# Nanobody mutations against a bacterial GIY-YIG domain protein

A tryptophan in a loop between two helices marks this site on a bacterial GIY-YIG domain-containing protein. One helix offers charged side chains, the other a hydrophobic patch and a glutamine, and a nearby strand adds two glutamates.

Target sequence: MRRYTYYIYILASPSGTLYIGVTNHLRRRVWQHKMKLIEGFTKKYNCTRLVYYEEFHDINEAIRREKQLKNWSRKKKEILIAQMNSEWIDIAQDIWPVR

Starting nanobody: QVQLVESGGGLVQPGGSLRLSCVASGFSLSTFIAFAMGWFRQAPGKEREGLSRIQIGVDGFTSYSDSVKGRFTISRDNAKNTVYLQMNSLKPEDTAVYYCARSRLFNWNPEDYNYWGQGTQVTVSS

Backbone model:
């Protein structure tokens, strides 16, 4: 079927600060953020809760979606997150291989 | 209740075009509630394959599988509560039953889609 999978993802801090990223290894990237192994915004603001993601099979589509989401208002991002995760729980445990 | 009805399938020659329609009832495409609509197909002996999807409610972001990118276009007409799949440059390998579906999630996996149409047959043959 597909050979390569890409993800856009949204991390939240405890206070609700949002970070949007793209990766070809969602589990590893989320783990790296949780372990604070990546310098920058998510380390500074403690954005480690995975609240949303989307799967892509084309890197160019994933990059376009990431850029689009980064330009959205907070309210639009919240509507999108509620589509998957209305309670804003950490859904990282649900993306492991046993799914 | 939620209902999806596909139409527009049929027999077409290689290189030809078809437009599939998916009329929705029980919910509105003119909404601020976020969900996805998608087109899938299944050929005999093969797994159901995701072709295209469109984000409803927050924007109109569209996404395509590599097998149809550049040839197929998903669109919608909110006034008619209808989602379309414009299929151009059709090939014999496009022969399949085509399904319209709705998911709460913007996903590719058929198992995440909760509402399905009955399907419409597309046959590409000389």
């Amino acid at each position: 079927m597909r050979r390569y999978t890409y993800y856009i993802y949204i991390l939240a801090s405890p206070s609700g600060t949002l970070y949007i990223g793209v990766t070809n290894h969602l589990r590893r990237r989320v783990w790296q953020h949780k372990m604070k192994l990546i310098e920058g915004f998510t380390k500074k603001y403690n954005c480690t809760r995975l609240v949303y993601y989307e799967e892509f099979h084309d890197i160019n589509e994933a990059i376009r979606r990431e850029k689009q989401l980064k330009n959205w208002s907070r309210k639009k991002k919240e509507i999108l997150i509620a589509q998957m995760n209305s309670e804003w729980i950490d859904i990282a445990q649900d993306i492991w291989p046993v799914r | 209740q939620v209902q999806l009805v596909e139409s527009g399938g049929g027999l077409v020659q290689p290189g030809g075009s078809l437009r599939l329609s998916c009329v929705a009832s029980g919910f509105s495409l003119s909404t601020f509630i976020a969900f996805a609509m998608g087109w899938f197909r299944q050929a005999p002996g093969k797994e159901r394959e995701g072709l295209s999807r469109i984000q409803i409610g927050v924007d109109g972001f569209t996404s395509y599988s590599d097998s149809v990118k550049g040839r197929f276009t998903i669109s919608r007409d909110n006034a008619k509560n209808t989602v379309y799949l414009q299929m151009n440059s059709l090939k014999p390998e496009d022969t399949a039953v085509y399904y319209c579906a709705r998911s709460r999630l913007f996903n590719w996996n058929p198992e995440d889609y909760n509402y399905w149409g009955q399907g419409t047959q597309v046959t590409v043959s000389s």

The structures and binding effects described here, however plausible, are computed and not measured. Numbering is sequential along each chain and follows no antibody scheme. Each round makes one mutation in the template, the best design so far. The nanobody meets the target mainly through its three variable loops, CDR1, CDR2 and CDR3.

## Round 1: A34D

What does A34D, a negative charge in CDR1, do?

It is predicted to weaken binding greatly. Ala34 rests against target Gln83, whereas the mutant has no reliable placement on the target. There may be too little room or water here for a carboxylate.

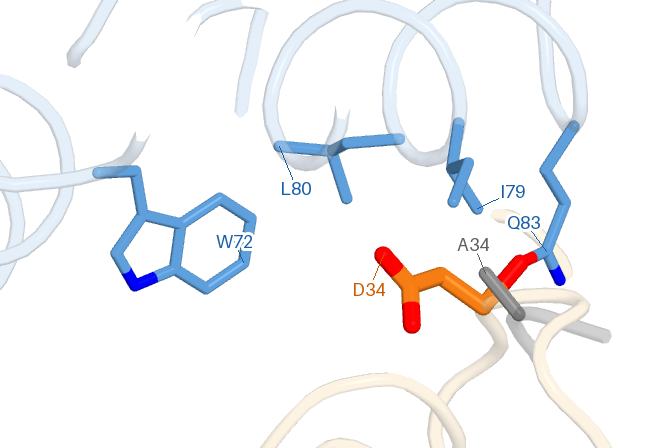
A34D near target Trp72, Ile79, Leu80 and Gln83, with the old side chain gray, the new one orange and target residues blue. Here and below, any dashes link polar atoms that lie close in one sampled model; a bond that most other predictions lack is treated as absent in the text.

## Round 2: R104S

How does R104S, a shorter side chain in CDR3, fare?

The predicted effect is positive, and this becomes the template. Serine gives up arginine's hydrogen bond to the backbone of target Gln83 but keeps the one from its own backbone. Binder Gln55 gains a hydrogen bond to Gln83, perhaps because the loops settle differently without the long side chain.

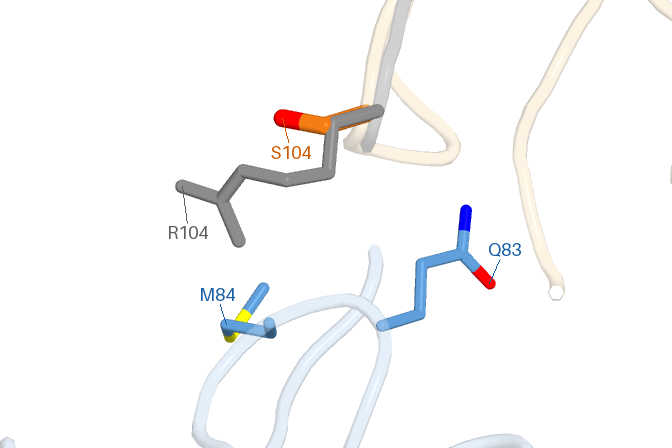
R104S beside target Gln83 and Met84.

## Round 3: F106A

What follows when F106A removes a ring from CDR3?

Affinity is expected to fall sharply. Phe106 lies against target Glu54, and without the ring no dependable complex emerges, suggesting that this template relies on that packing.

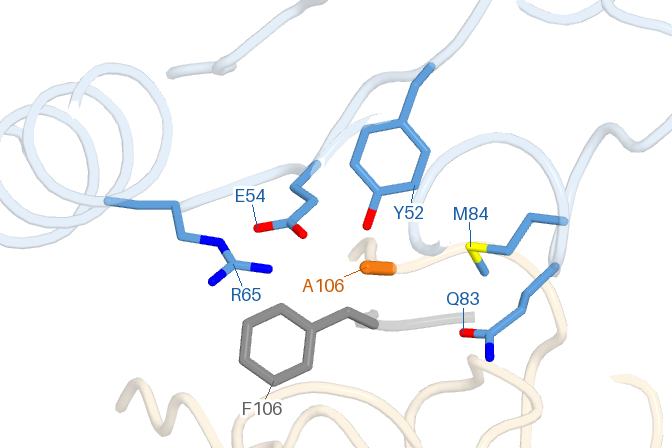
F106A with target Tyr52, Glu54 and Arg65.

## Round 4: F35S

How does F35S, a small polar residue in CDR1, compare?

The predicted effect is strongly negative. Phe35 only grazes target Gln83, yet the mutant's placement becomes uncertain. So light a contact does not explain the loss, but the ring may support the loop.

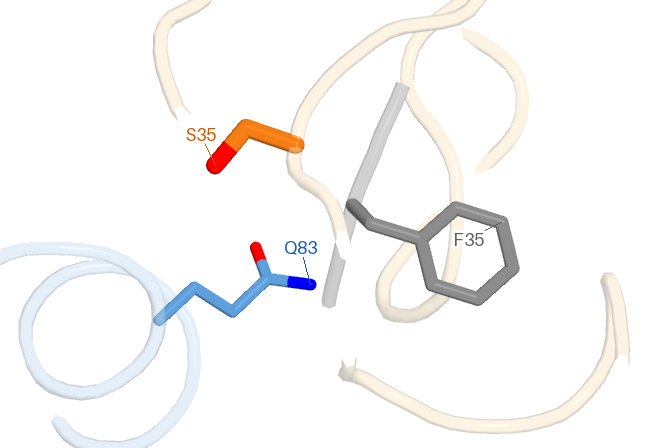
F35S near target Gln83.

## Round 5: A34T

What happens when A34T adds a branched side chain to CDR1?

It is expected to reduce affinity. Threonine touches target Gln83 as alanine does, so the contacts leave the cause open, though a tight fit is plausible.

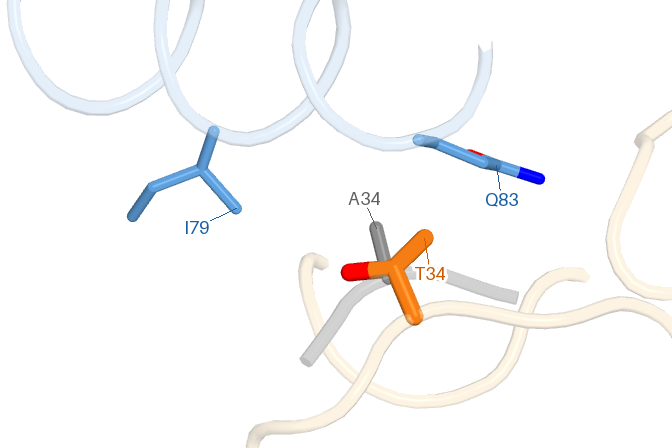
A34T beside target Ile79 and Gln83.

## Round 6: S104Y

What does S104Y, an aromatic residue in CDR3, bring?

Binding is predicted to weaken. The backbone hydrogen bond to target Gln83 disappears, and tyrosine merely brushes that residue. Since serine outranks both arginine and tyrosine, small size seems to matter.

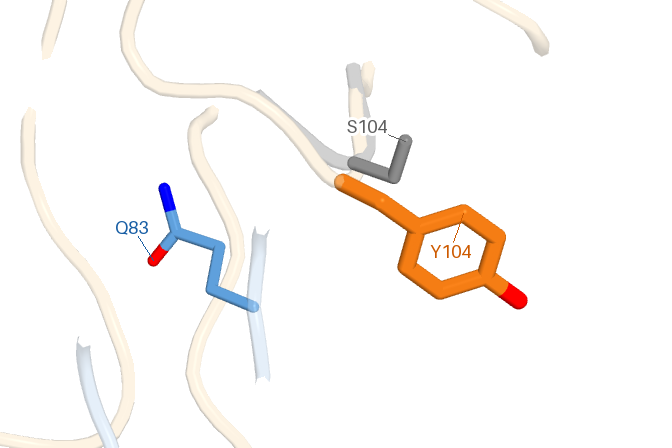
S104Y next to target Gln83.

## Round 7: A36V

How does A36V, adding hydrophobic bulk to CDR1, turn out?

It is expected to enhance affinity and is carried forward. Neither residue has much contact with target Gln83, but the backbone of binder Phe35 now hydrogen-bonds to it, and binder Phe106 reaches target Phe56. Valine probably acts indirectly, by positioning the loops.

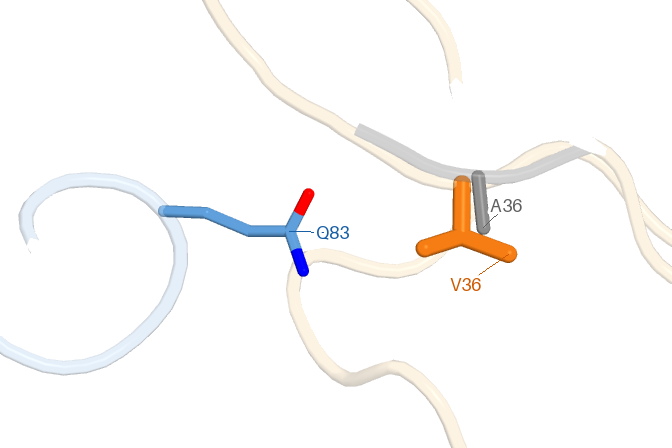
A36V near target Gln83.

## Round 8: W108F

What comes of W108F, a smaller ring in CDR3?

The predicted effect is negative. Both rings lie against target His57, so the contacts give no clear reason. Phenylalanine may cover less surface in this template.

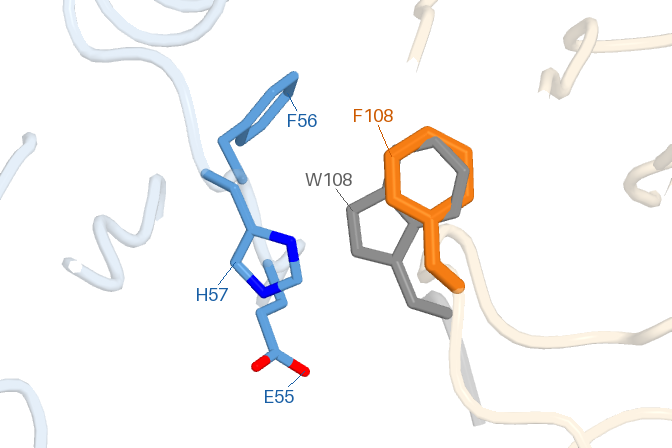
W108F with target Glu55, Phe56 and His57.

## Round 9: R53G

What if R53G removes a CDR2 side chain altogether?

A large loss of affinity is predicted. Arg53 donates a hydrogen bond to the backbone of target Glu55, in the strand. Glycine has no such reach and adds flexibility, and the mutant finds no convincing binding position.

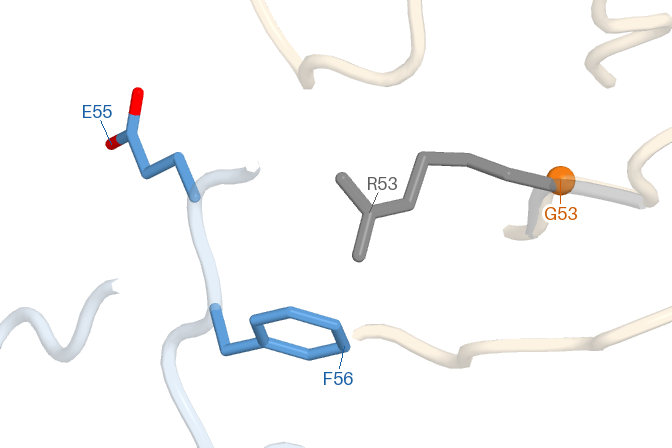
R53G laid onto the template's pose, near target Glu55 and Phe56.

## Round 10: A34Y

How does A34Y, a large ring in CDR1, fare?

It is expected to reduce affinity severely. Ala34 now nestles against target Ile79 and Gln83, while the tyrosine variant cannot be placed reliably. Aspartate, threonine and tyrosine all trail alanine, which points to limited space.

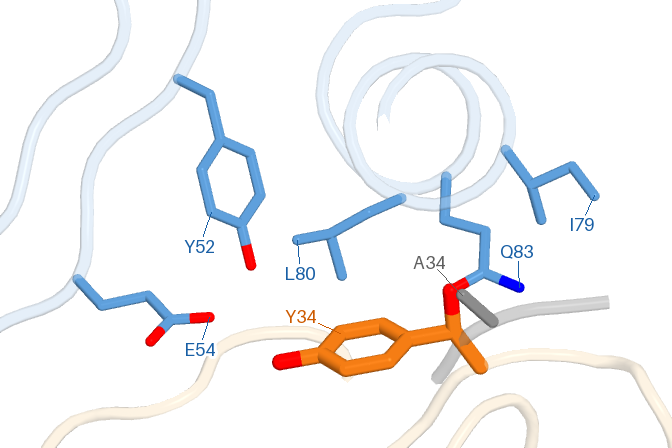
A34Y among target Tyr52, Glu54, Ile79, Leu80 and Gln83.

## Round 11: F106A

What does F106A do in the template carrying Val36?

It is predicted to strengthen binding and joins the template. Alanine keeps the contact with target Glu54 and a backbone-to-backbone hydrogen bond with target Glu55. It loses touch with target Phe56, which binder Ser63 now meets instead. Only A36V separates this background from that of round 3, so valine appears to make the ring dispensable.

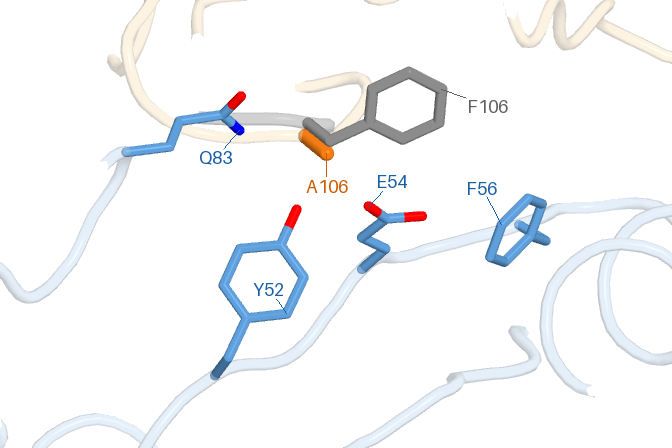
F106A with target Tyr52, Glu54, Phe56 and Gln83.

## Round 12: D59W

What happens when D59W trades charge for bulk in CDR2?

Predicted binding is far weaker. Asp59 forms a salt bridge with target Arg65 and leans on target Trp72, whereas the mutant yields no trustworthy complex. Lost charge pairing, crowding or both could be responsible.

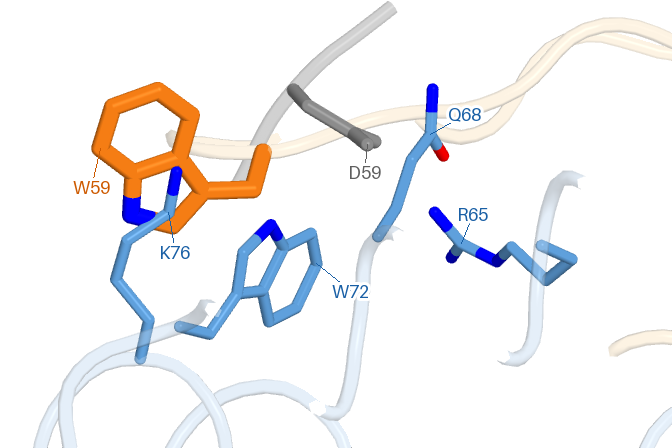
D59W laid onto the template's pose, near target Arg65, Gln68 and Trp72.

## Round 13: W108F

How does W108F behave in the template carrying Ala106?

Here the predicted effect is positive, and the mutation is kept. Tryptophan touches target Glu55 and His57, phenylalanine only His57, so the contacts do not explain the gain. F106A is the sole change since round 8, suggesting that these two CDR3 positions are coupled.

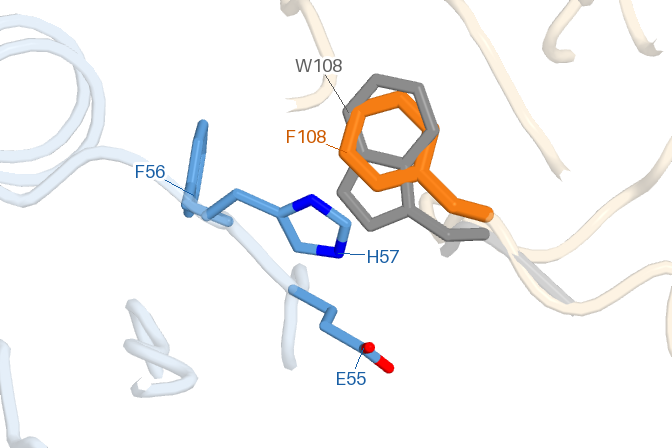
W108F beside target Glu55, Phe56 and His57.

## Round 14: V58I

What does V58I, one extra carbon in CDR2, change?

It is expected to reduce affinity. Isoleucine retains target Trp72 and Ile79 and adds Leu80, but loses the backbone hydrogen bond to target Lys76. Binder Ala34 also parts from Ile79, as though the added bulk displaces the loops.

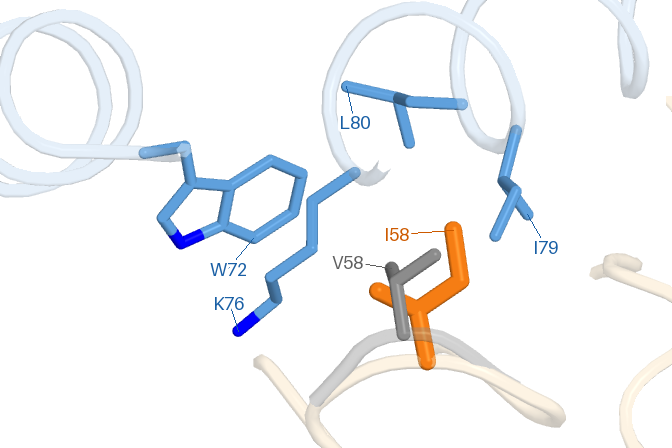
V58I among target Trp72, Lys76, Ile79 and Leu80.

## Round 15: F35L

How does F35L, an aliphatic replacement in CDR1, compare?

It is predicted to weaken binding markedly. Phe35 bonds to target Gln83 through its backbone, while leucine holds no lasting contact. New contacts form elsewhere, but binder Val58 and Tyr64 lose their backbone hydrogen bonds to target Lys76 and Glu61. Hydrophobicity alone seems unable to replace the ring.

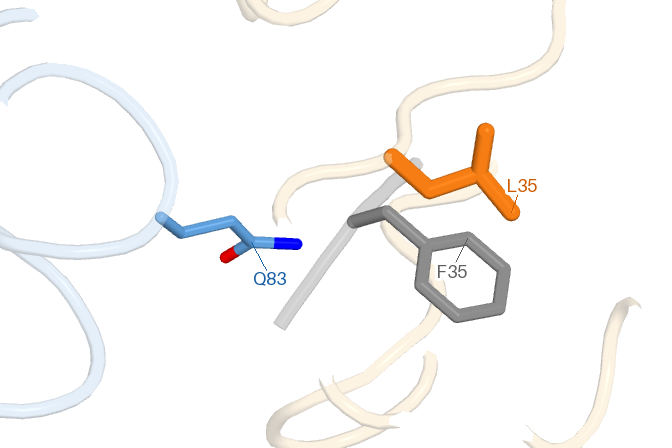
F35L near target Gln83.

## Round 16: A106H

What follows when A106H puts a polar ring in CDR3?

The predicted effect is strongly negative. Histidine preserves alanine's contacts with target Glu54 and Glu55, but binder Ser63 leaves target Phe56, and binder Asp66 approaches target Asp58. A shift that brings these negative charges together may contribute.

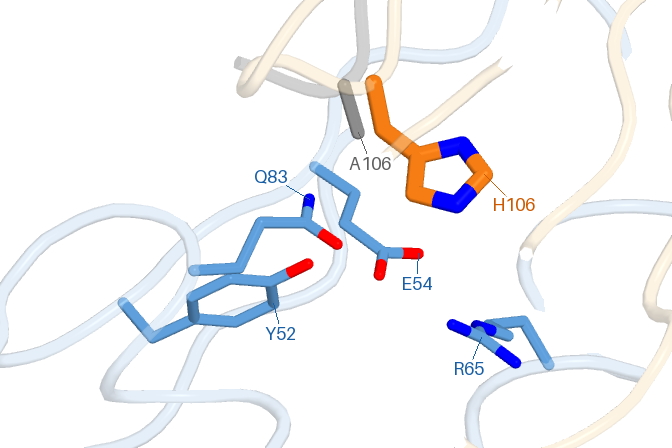
A106H with target Tyr52, Glu54, Arg65 and Gln83.

## Round 17: R53M

What does R53M, a long neutral side chain in CDR2, do?

Affinity is expected to drop steeply. Methionine cannot supply arginine's hydrogen bond to the target Glu55 backbone, and the complex becomes uncertain. Together with R53G, this suggests that arginine's charged tip matters.

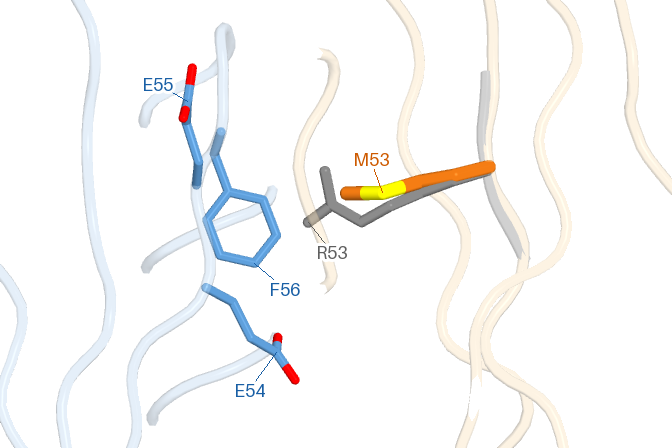
R53M laid onto the template's pose, near target Glu54, Glu55 and Phe56.

## Round 18: F35N

How does F35N, an amide in CDR1, turn out?

It is predicted to weaken binding greatly. Asparagine loses the backbone hydrogen bond to target Gln83 and makes no stable contact. Binder Gln55 switches from Gln83 to target Tyr52 and Glu54, and binder Ala34 and Val58 each lose a helix contact. As with serine and leucine, the loop may lack the ring's support.

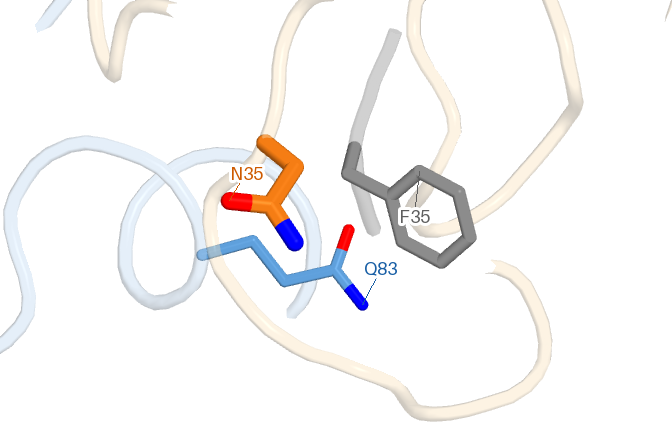
F35N near target Gln83.

## The design with A36V, R104S, F106A and W108F

The template from round 13 ranks best overall, with predicted binding far stronger than that of the start.

Final nanobody: QVQLVESGGGLVQPGGSLRLSCVASGFSLSTFIAFVMGWFRQAPGKEREGLSRIQIGVDGFTSYSDSVKGRFTISRDNAKNTVYLQMNSLKPEDTAVYYCARSSLANFNPEDYNYWGQGTQVTVSS

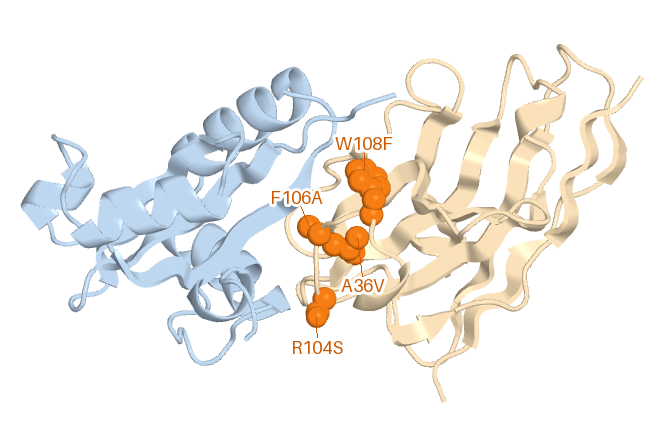
The final complex, with the target pale blue, the binder pale orange and the A36V, R104S, F106A and W108F side chains as orange spheres.

## What this target wants from a binder

Around target Ile79, Gln83 and Met84, the predictions favor small residues at binder positions 34 and 104, with Leu105 against the methionine. The backbones of binder Phe35 and Ser104 and the side chain of Gln55 all hydrogen-bond to Gln83. Phe35 and Val36 probably shape CDR1.

Along the target strand, the modelled interface uses binder Arg53, Ala106 and Asn109 to hydrogen-bond with Glu55, while binder Phe108 covers target His57. Alanine at 106 is favored only with Val36 present, and phenylalanine at 108 only once Ala106 is too.

Target Trp72 is met by binder Val58 and Asp59, whose negative charge pairs with target Arg65. Binder Phe61 lies against target Phe56, Arg64 and Arg65, and binder Lys69 pairs with target Asp58, though neither binder position is varied here.

The predictions disfavor extra bulk at binder positions 34, 58 and 104, histidine at 106, and losing the ring of Phe35 or the charged groups of Arg53 and Asp59.